# What does this STAS domain ask of a nanobody?

What stands out on this target, a STAS domain-containing protein? An aspartate, which the starting nanobody grips with two neighboring residues of its third binding loop, CDR3. Every structure here is modeled, and every effect comes from comparing how a structure prediction model scores the interfaces; nothing is measured in a laboratory.

Target sequence: MVSDRQSIDVTRQQRVAVVFFRDELDLKDTAEATLALSRALTDTSTAGTLLDLSGLTFADSTQLNVILRAHAEHQDALRPFVLAGPYRSGVARLLEVTGVTDVLDLSDTVEDGIRRVHLLCDTARASAPEDTRH

Starting nanobody sequence: EVQLVESGGGLVQAGGSLRLSCAASGRTDGIINMGWFRQAPGKERTFVARIRWREGITYYADSVKGRFTISRDNAKNTVYLQMNSLKPEDTAIYYCAALAKISSSRYYLYWGQGTQVTVSS

Co-folded model of the target and the binder:
Amino acid sequence: MVSDRQSIDVTRQQRVAVVFFRDELDLKDTAEATLALSRALTDTSTAGTLLDLSGLTFADSTQLNVILRAHAEHQDALRPFVLAGPYRSGVARLLEVTGVTDVLDLSDTVEDGIRRVHLLCDTARASAPEDTRH
Amino acid sequence: EVQLVESGGGLVQAGGSLRLSCAASGRTDGIINMGWFRQAPGKERTFVARIRWREGITYYADSVKGRFTISRDNAKNTVYLQMNSLKPEDTAIYYCAALAKISSSRYYLYWGQGTQVTVSS
């Protein structure tokens, strides 16, 4: 009540849709997190989606499946989806020990994440128009 | 869909041993890794051990290294947690987890219902 800032928010930076997960996220936040990622997915004016976890202090296992679902939806849409740190130690540990680092695209900072989204977007554009590509 | 069923929990005295099992059923051909987490009352769920399904590479939390061993049986789609030298602080609900590829671009983290381990002093 005291804070007007939502633990989940969406904005734009440098033509990237930036979704923030902040503070603590658990089962009751699932719908809001899903909506934010869906809003980012459909923002075709941007090069891709960056999920900024730098403000996240705690997440339970159900939040990982929200992220994994968003990953699948972005892959289906051929849209870059990158996670960004710096990751708080509990969150970094959760990502590593569940093995989701094996399947997700992670960056150490928001700045590196934004560059990564643009790189992935440019690579997809370069490979799209031609029969000379594999 | 992957279903995970844990077994082997119970009451044991400190210094004792237990062996937990987690049988995976359903669409198990996409399993990437399996592992164990635990949750004490009022605490967050914490990592215990993980095994990469194809490679057999294992990872352990520092608090259990040397005491716990994760292993798997490919024929039974089952992972095990051998817990030796149990301490009261190992008391928790133990959850099996599996990260699985369920289609060409979709991944999901499956959880079991948990099995209680209680270590009395």
């Amino acid at each position: 009540m005291v804070s007007d800032r939502q633990s989940i928010d969406v904005t734009r930076q440098q033509r990237v849709a930036v979704v923030f997960f902040r503070d603590e996220l658990d089962l009751k936040d699932t719908a809001e997190a899903t909506l934010a990622l869906s809003r980012a997915l459909t923002d075709t004016s941007t090069a891709g989606t960056l999920l900024d976890l730098s403000g996240l202090t705690f997440a339970d296992s159900t939040q990982l499946n929200v992220i994994l679902r968003a990953h699948a939806e972005h892959q289906d849409a051929l849209r870059p989806f990158v996670l960004a740190g710096p990751y708080r130690s509990g969150v970094a540990r959760l990502l590593e020990v569940t093995g989701v680092t094996d399947v997700l695209d992670l960056s150490d900072t928001v700045e590196d994440g934004i560059r990564r989204v643009h790189l992935l977007c440019d690579t997809a554009r370069a490979s799209a128009p031609e029969d000379t590509r594999h | 869909e992957v279903q995970l069923v844990e077994s082997g929990g119970g009451l044991v005295q400190a210094g004792g041993s237990l062996r937990l099992s987690c049988a995976a059923s359903g669409r198990t051909d996409g399993i990437i890794n399996m592992g164990w987490f635990r949750q004490a009352p009022g605490k967050e769920r914490t990592f215990v051990a993980r095994i990469r399904w194809r490679e057999g590479i294992t990872y352990y939390a520092d608090s259990v290294k040397g005491r716990f061993t994760i292993s798997r049986d490919n024929a039974k789609n089952t992972v095990y947690l051998q817990m030796n030298s149990l301490k009261p602080e190992d008391t928790a609900i133990y959850y099996c987890a599996a990260l699985a590829k369920i289609s060409s671009s979709r991944y999901y983290l499956y959880w079991g219902q948990g099995t209680q381990v209680t270590v009395s002093s």

Residues are numbered sequentially along each chain. The aspartate is the target's Asp76: the binder's Arg106 forms a salt bridge with it, and Ser105 hydrogen-bonds to it. Around it the site is largely nonpolar, with Leu64, Val97, Val100 and Val103 all in contact with the binder. Each mutant below is compared with the running best, which at first is the starting design.

## 1. Leucine 99 to isoleucine

Would the leucine 99 to isoleucine mutant be preferred over the running best for engaging the target?

Result: No, the running best is predicted to bind better. Leu99, in CDR3, packs against the target's Gly99 and Val100. Isoleucine is just as greasy but branches nearer the backbone, which may suit this spot less well. Its modeled position is too uncertain to show which contacts survive.

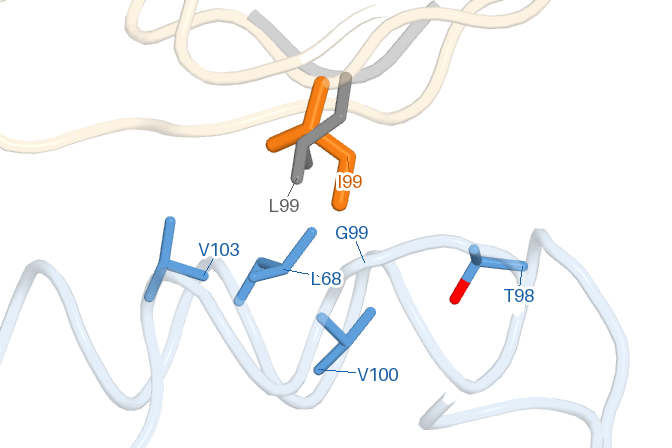
Leucine 99 to isoleucine, old side chain gray and new one orange, with target residues Leu68, Thr98, Gly99, Val100 and Val103 in blue. Dashes in these pictures mark polar contacts in a single prediction; a bond that most other predictions lack is treated as absent in the text.

## 2. Asparagine 33 to leucine, with tyrosine 108 to phenylalanine

What does this pair of replacements do to binding?

Result: It strengthens predicted binding by a large margin, and both replacements carry forward. In CDR1, Asn33 only grazes the target's Thr98 and Gly99, while Leu33 packs firmly on Thr98. In CDR3, Phe108 keeps the packing on Asn65 without tyrosine's hydroxyl. A likely reason is the extra nonpolar contact, though the pair can't be split.

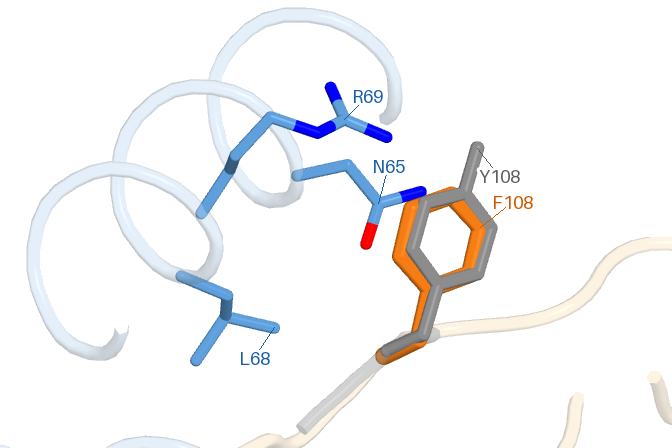
Tyrosine 108 to phenylalanine, with target residues Asn65, Leu68 and Arg69.

## 3. Arginine 52 to phenylalanine, with phenylalanine 108 to tyrosine

Does this double mutant compromise binding relative to the running best?

Result: Yes, it is predicted to compromise it severely, so the running best stays. Arg52, in CDR2, forms a salt bridge with the target's Asp102, and uncharged phenylalanine cannot. That loss probably matters, but Tyr108 returns at the same time, and neither new side chain is placed with confidence.

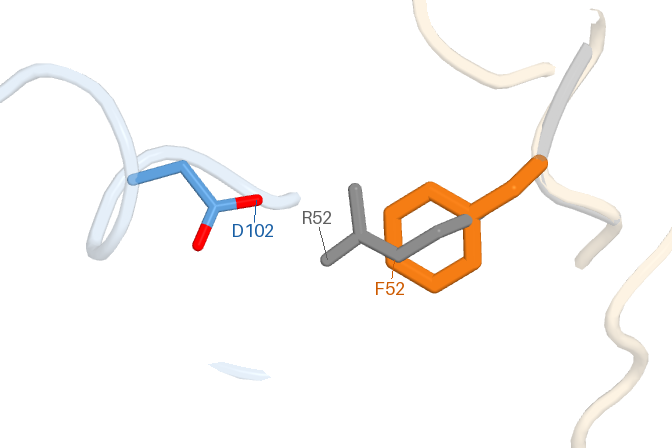
Arginine 52 to phenylalanine, laid onto the earlier design's pose, with target residue Asp102.

## 4. Tyrosine 107 to arginine, with phenylalanine 108 to tryptophan

True or false: with these replacements, the binder no longer binds the target as well as the running best.

Result: True; it is predicted to bind far less well, and neither replacement is kept. Tyr107 packs on the target's His71 and Val103; Arg107 keeps only Val103. Trp108 holds Asn65 and adds Arg69. Elsewhere, Arg106 loses its salt bridge with Asp76. A second positive charge next to Arg106 may disturb that pairing.

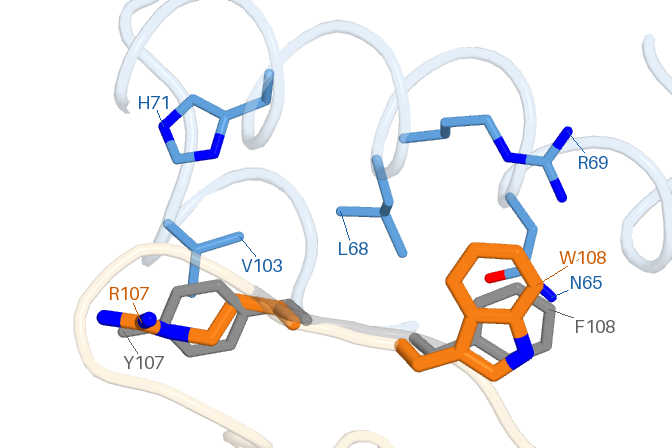
Phenylalanine 108 to tryptophan and tyrosine 107 to arginine, with target residues Asn65, Leu68, Arg69, His71 and Val103.

## 5. Leucine 33 to glutamate, with arginine 50 to lysine

What's the effect of this pair on binding to the target?

Result: Negative, by prediction, and the running best stands. Leu33 gives up its packing on Thr98, and Glu33 sits close to the target's Asp102, where like charges should repel. Lys50, in CDR2, keeps arginine's side-chain hydrogen bond to the backbone of the target's Glu96, so glutamate looks the likelier culprit, though this isn't isolated.

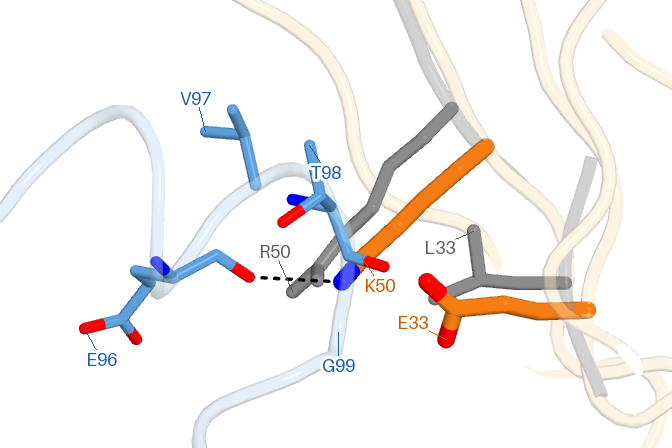
Arginine 50 to lysine and leucine 33 to glutamate, with target residues Glu96, Val97, Thr98 and Gly99.

## 6. Arginine 50 to lysine, with tyrosine 107 to tryptophan

Would this double mutant be preferred over the running best for engaging the target?

Result: No, the running best is predicted to bind far better. Lys50 even gains contact, bonding to the backbone of Glu96 and Val97 and packing on Val97. Trp107 keeps Val103 but loses His71, and the binder's Tyr59 leaves Val97. These modest losses don't fully explain so large a drop.

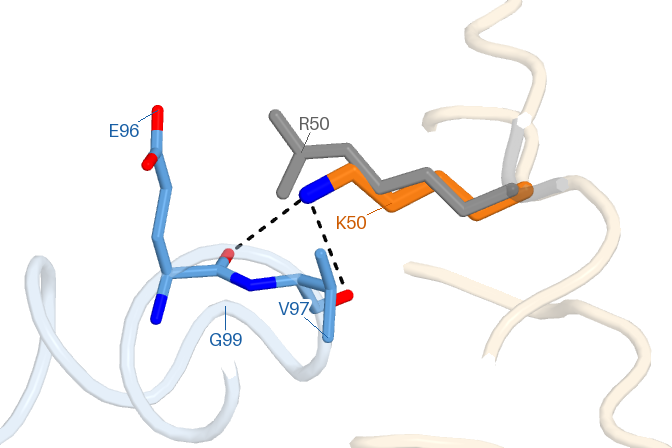
Arginine 50 to lysine, with target residues Glu96, Val97 and Gly99.

## 7. Leucine 33 to glutamine, with leucine 109 to serine

What does swapping both leucines for polar residues do to binding?

Result: It weakens predicted binding greatly, and both leucines stay. Leu33 packs on Thr98. Leu109, in CDR3, packs on Leu64 and Thr98, while its own backbone hydrogen-bonds to Asn65. Glutamine and serine are polar, and serine is also smaller, so lost nonpolar packing is a plausible reason. Neither new residue has a reliable modeled position.

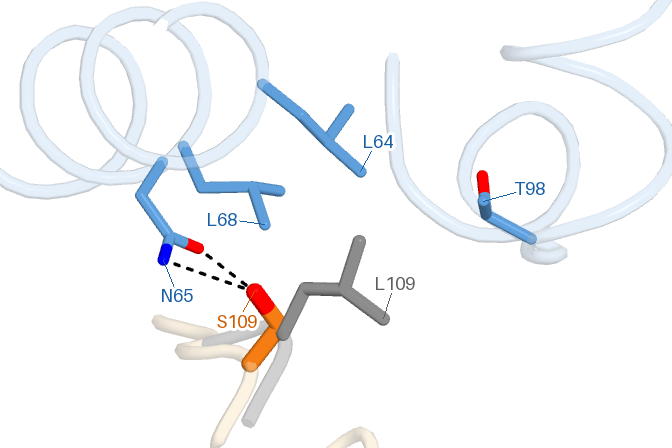
Leucine 109 to serine, with target residues Leu64, Asn65, Leu68 and Thr98.

## 8. Tyrosine 107 to tryptophan, with leucine 109 to isoleucine

Does this double mutant compromise binding relative to the running best?

Result: Yes, binding is predicted to be weaker, and the running best is unchanged. Trp107 again holds Val103 without His71. Ile109 keeps every contact leucine has, including the backbone hydrogen bond to Asn65, and adds Leu68. The contacts alone don't account for the decline.

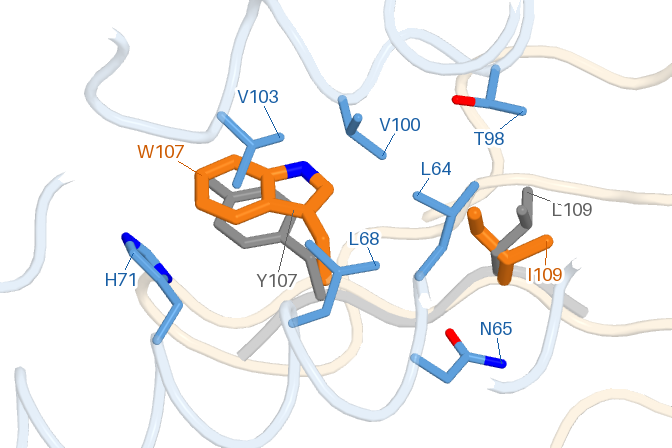
Leucine 109 to isoleucine and tyrosine 107 to tryptophan, with target residues Leu64, Asn65, Leu68, His71, Thr98, Val100 and Val103.

## 9. Arginine 50 to serine

True or false: with arginine 50 to serine, the binder no longer binds the target as well as the running best.

Result: False; it is predicted to bind better, and Ser50 carries forward. The side-chain hydrogen bond moves from the backbone of Glu96 to that of Val97. Phe37 gains packing on Ser61 and Leu94, and Tyr59 on Glu96, while Leu109 gives up Thr98. A small, uncharged side chain may let its neighbors settle closer.

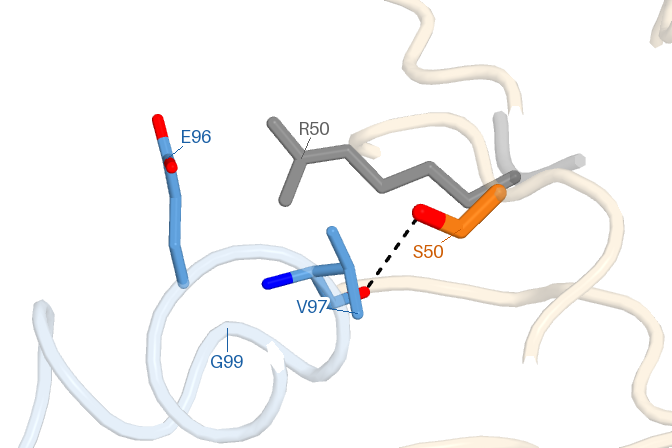
Arginine 50 to serine, with target residues Glu96, Val97 and Gly99.

## 10. Aspartate 29 to serine

What's the effect of aspartate 29 to serine on binding to the target?

Result: Neutral, by prediction, so the running best stays as it is. Asp29 lies in CDR1 but has no lasting contact with the target, and neither does Ser29. Removing a charge that touches nothing would be expected to change little.

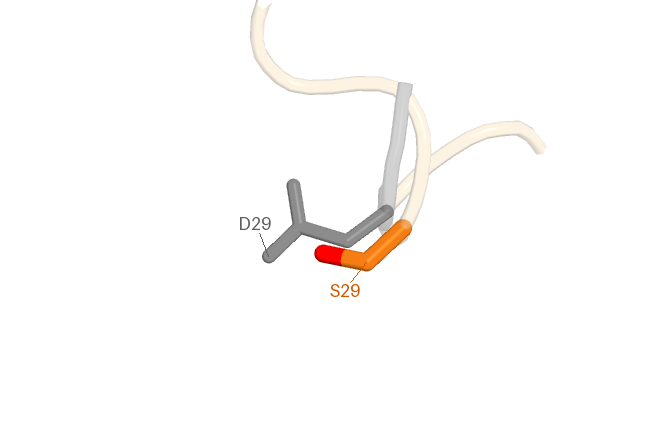
Aspartate 29 to serine, with no target residue close enough to be drawn.

## 11. Arginine 52 to serine, with tyrosine 107 to lysine

Would this double mutant be preferred over the running best for engaging the target?

Result: No, the running best is predicted to bind far better. Serine is uncharged and cannot replace Arg52's salt bridge with Asp102. Lysine also puts a charge where Tyr107 packs on His71 and Val103. Either change could hurt; the model places neither new side chain confidently.

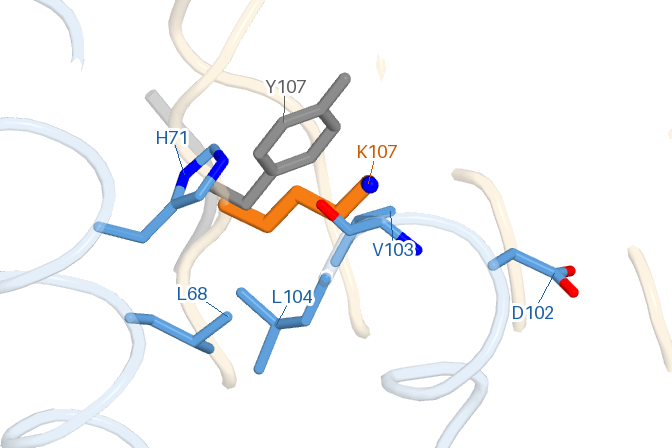
Tyrosine 107 to lysine, laid onto the earlier design's pose, with target residues Leu68, His71, Asp102, Val103 and Leu104.

## 12. Serine 50 to asparagine, with tyrosine 107 to isoleucine

What does this pair of replacements do to binding?

Result: It strengthens predicted binding, and both replacements carry forward. Asn50 keeps the side-chain hydrogen bond to Val97's backbone. Ile107 drops His71 but still packs on Val103, a nonpolar match. Tyr59 now hydrogen-bonds to Arg93, Leu99 reaches Val103 and Ser105 regains Asp76, while Phe37 loses Leu94. Which replacement helps more is unknown.

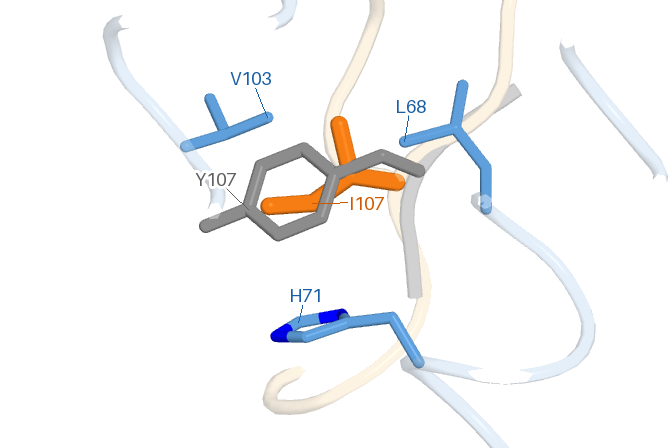
Tyrosine 107 to isoleucine, with target residues Leu68, His71 and Val103.

## 13. Leucine 33 to asparagine, with isoleucine 107 to tyrosine

Does this double mutant compromise binding relative to the running best?

Result: Yes, it is predicted to compromise it badly, and the running best holds. Asn33 trades packing on Thr98 for a hydrogen bond to that residue's backbone, and Tyr107 recovers His71. Yet Asn50 loses its bond to Val97, Tyr59 its bond to Arg93, and Arg45 its packing on Thr62. Those losses plausibly outweigh the gains.

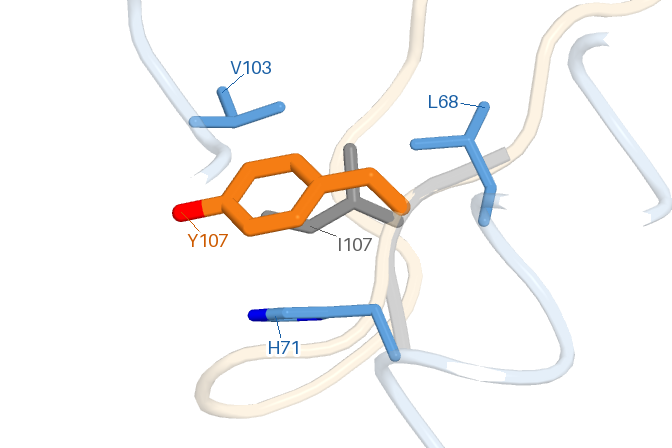
Isoleucine 107 to tyrosine, with target residues Leu68, His71 and Val103.

## 14. Isoleucine 32 to valine, with leucine 99 to isoleucine

True or false: with these replacements, the binder no longer binds the target as well as the running best.

Result: True; it is predicted to bind far less well, and neither is kept. Ile32, in CDR1, has only a slight contact with Val103, whereas Leu99 packs on Gly99 and Val103. Isoleucine 99 also fares worse alone in the first mutant, so it probably contributes here, but valine's share is unknown.

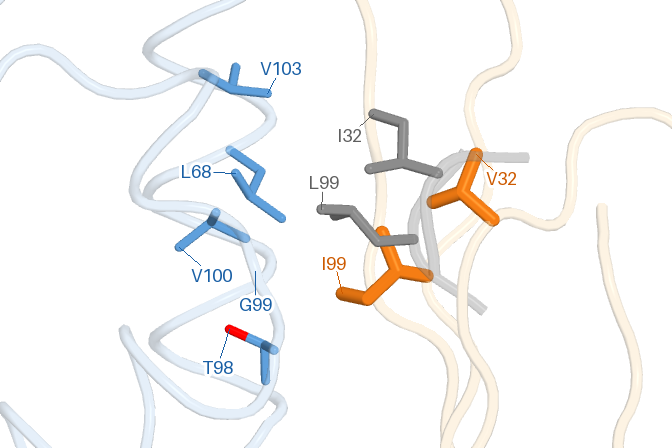
Leucine 99 to isoleucine and isoleucine 32 to valine, with target residues Leu68, Thr98, Gly99, Val100 and Val103.

## 15. Arginine 52 to histidine, with leucine 99 to threonine

What's the effect of this pair on binding to the target?

Result: Negative, and strongly so by prediction; the running best remains. His52 finds no lasting partner, so the salt bridge with Asp102 is gone. Thr99 hydrogen-bonds to Thr98's backbone but gives up leucine's packing on Gly99 and Val103. Losing both the charge pair and the nonpolar contact is a reasonable explanation.

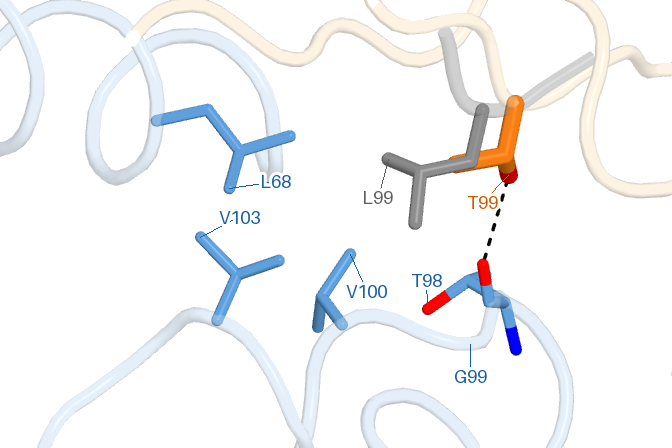
Leucine 99 to threonine, with target residues Leu68, Thr98, Gly99, Val100 and Val103.

## 16. Leucine 109 to glycine

Would the leucine 109 to glycine mutant be preferred over the running best for engaging the target?

Result: No, the running best is predicted to bind far better. Leu109 packs on Leu64 and Thr98, and glycine has no side chain to do the same. This is a single replacement, so the loss belongs to position 109 alone.

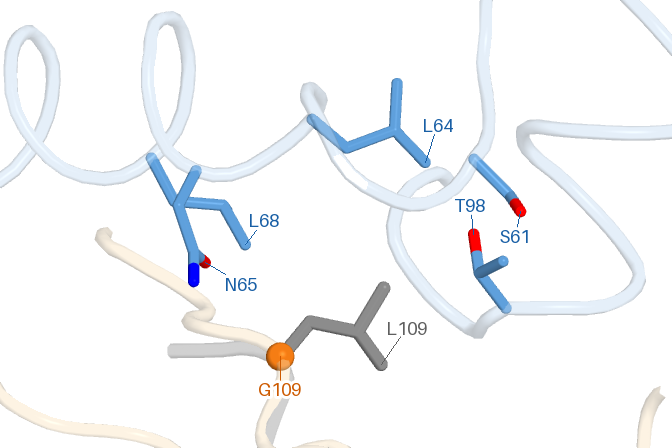
Leucine 109 to glycine, laid onto the earlier design's pose, with target residues Ser61, Leu64, Asn65, Leu68 and Thr98.

## Which design comes out best?

The mutant from question 12 does, and it is predicted to bind far better than the starting design. It carries Leu33, Asn50, Ile107 and Phe108.

Final nanobody sequence: EVQLVESGGGLVQAGGSLRLSCAASGRTDGIILMGWFRQAPGKERTFVANIRWREGITYYADSVKGRFTISRDNAKNTVYLQMNSLKPEDTAIYYCAALAKISSSRIFLYWGQGTQVTVSS

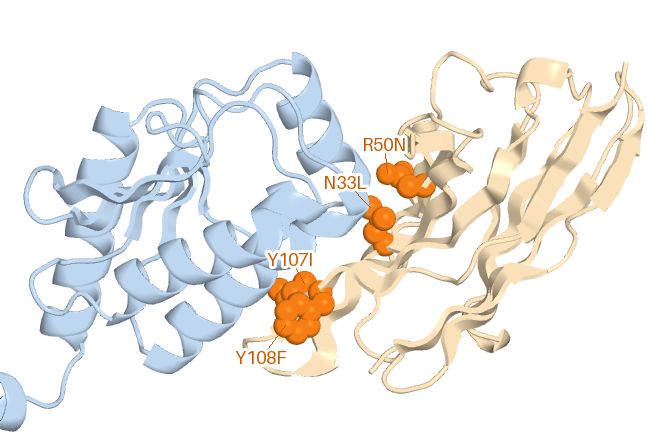
The whole final complex, target pale blue and binder pale orange, with the side chains that differ from the start as orange spheres.

## What does this target want from a binder?

The predictions favor nonpolar side chains at the center. Position 109 needs leucine's bulk against Leu64 and Thr98: glycine alone is very costly. Position 99 favors leucine over isoleucine, and threonine fares badly in company. Position 33 favors leucine against Thr98; asparagine, glutamine and glutamate all appear in losing pairs.

At 107, isoleucine against Val103 belongs to the best design, though tyrosine serves earlier ones; arginine, lysine and tryptophan appear only in losing pairs. At 108, phenylalanine is favored over tyrosine and tryptophan, again without an isolated test.

Charge belongs where the target offers an acid. Arg106 pairs with Asp76, and Arg52 with Asp102; every mutant that loses Arg52 does far worse, always alongside a second replacement. Position 50 prefers a small, uncharged side chain that can hydrogen-bond to Val97's backbone: serine improves on arginine by itself, and asparagine is in the best design.

What should be avoided? Chiefly, negative charge near Asp102, polar or shrunken side chains in the nonpolar center, and effort spent on position 29, which touches nothing.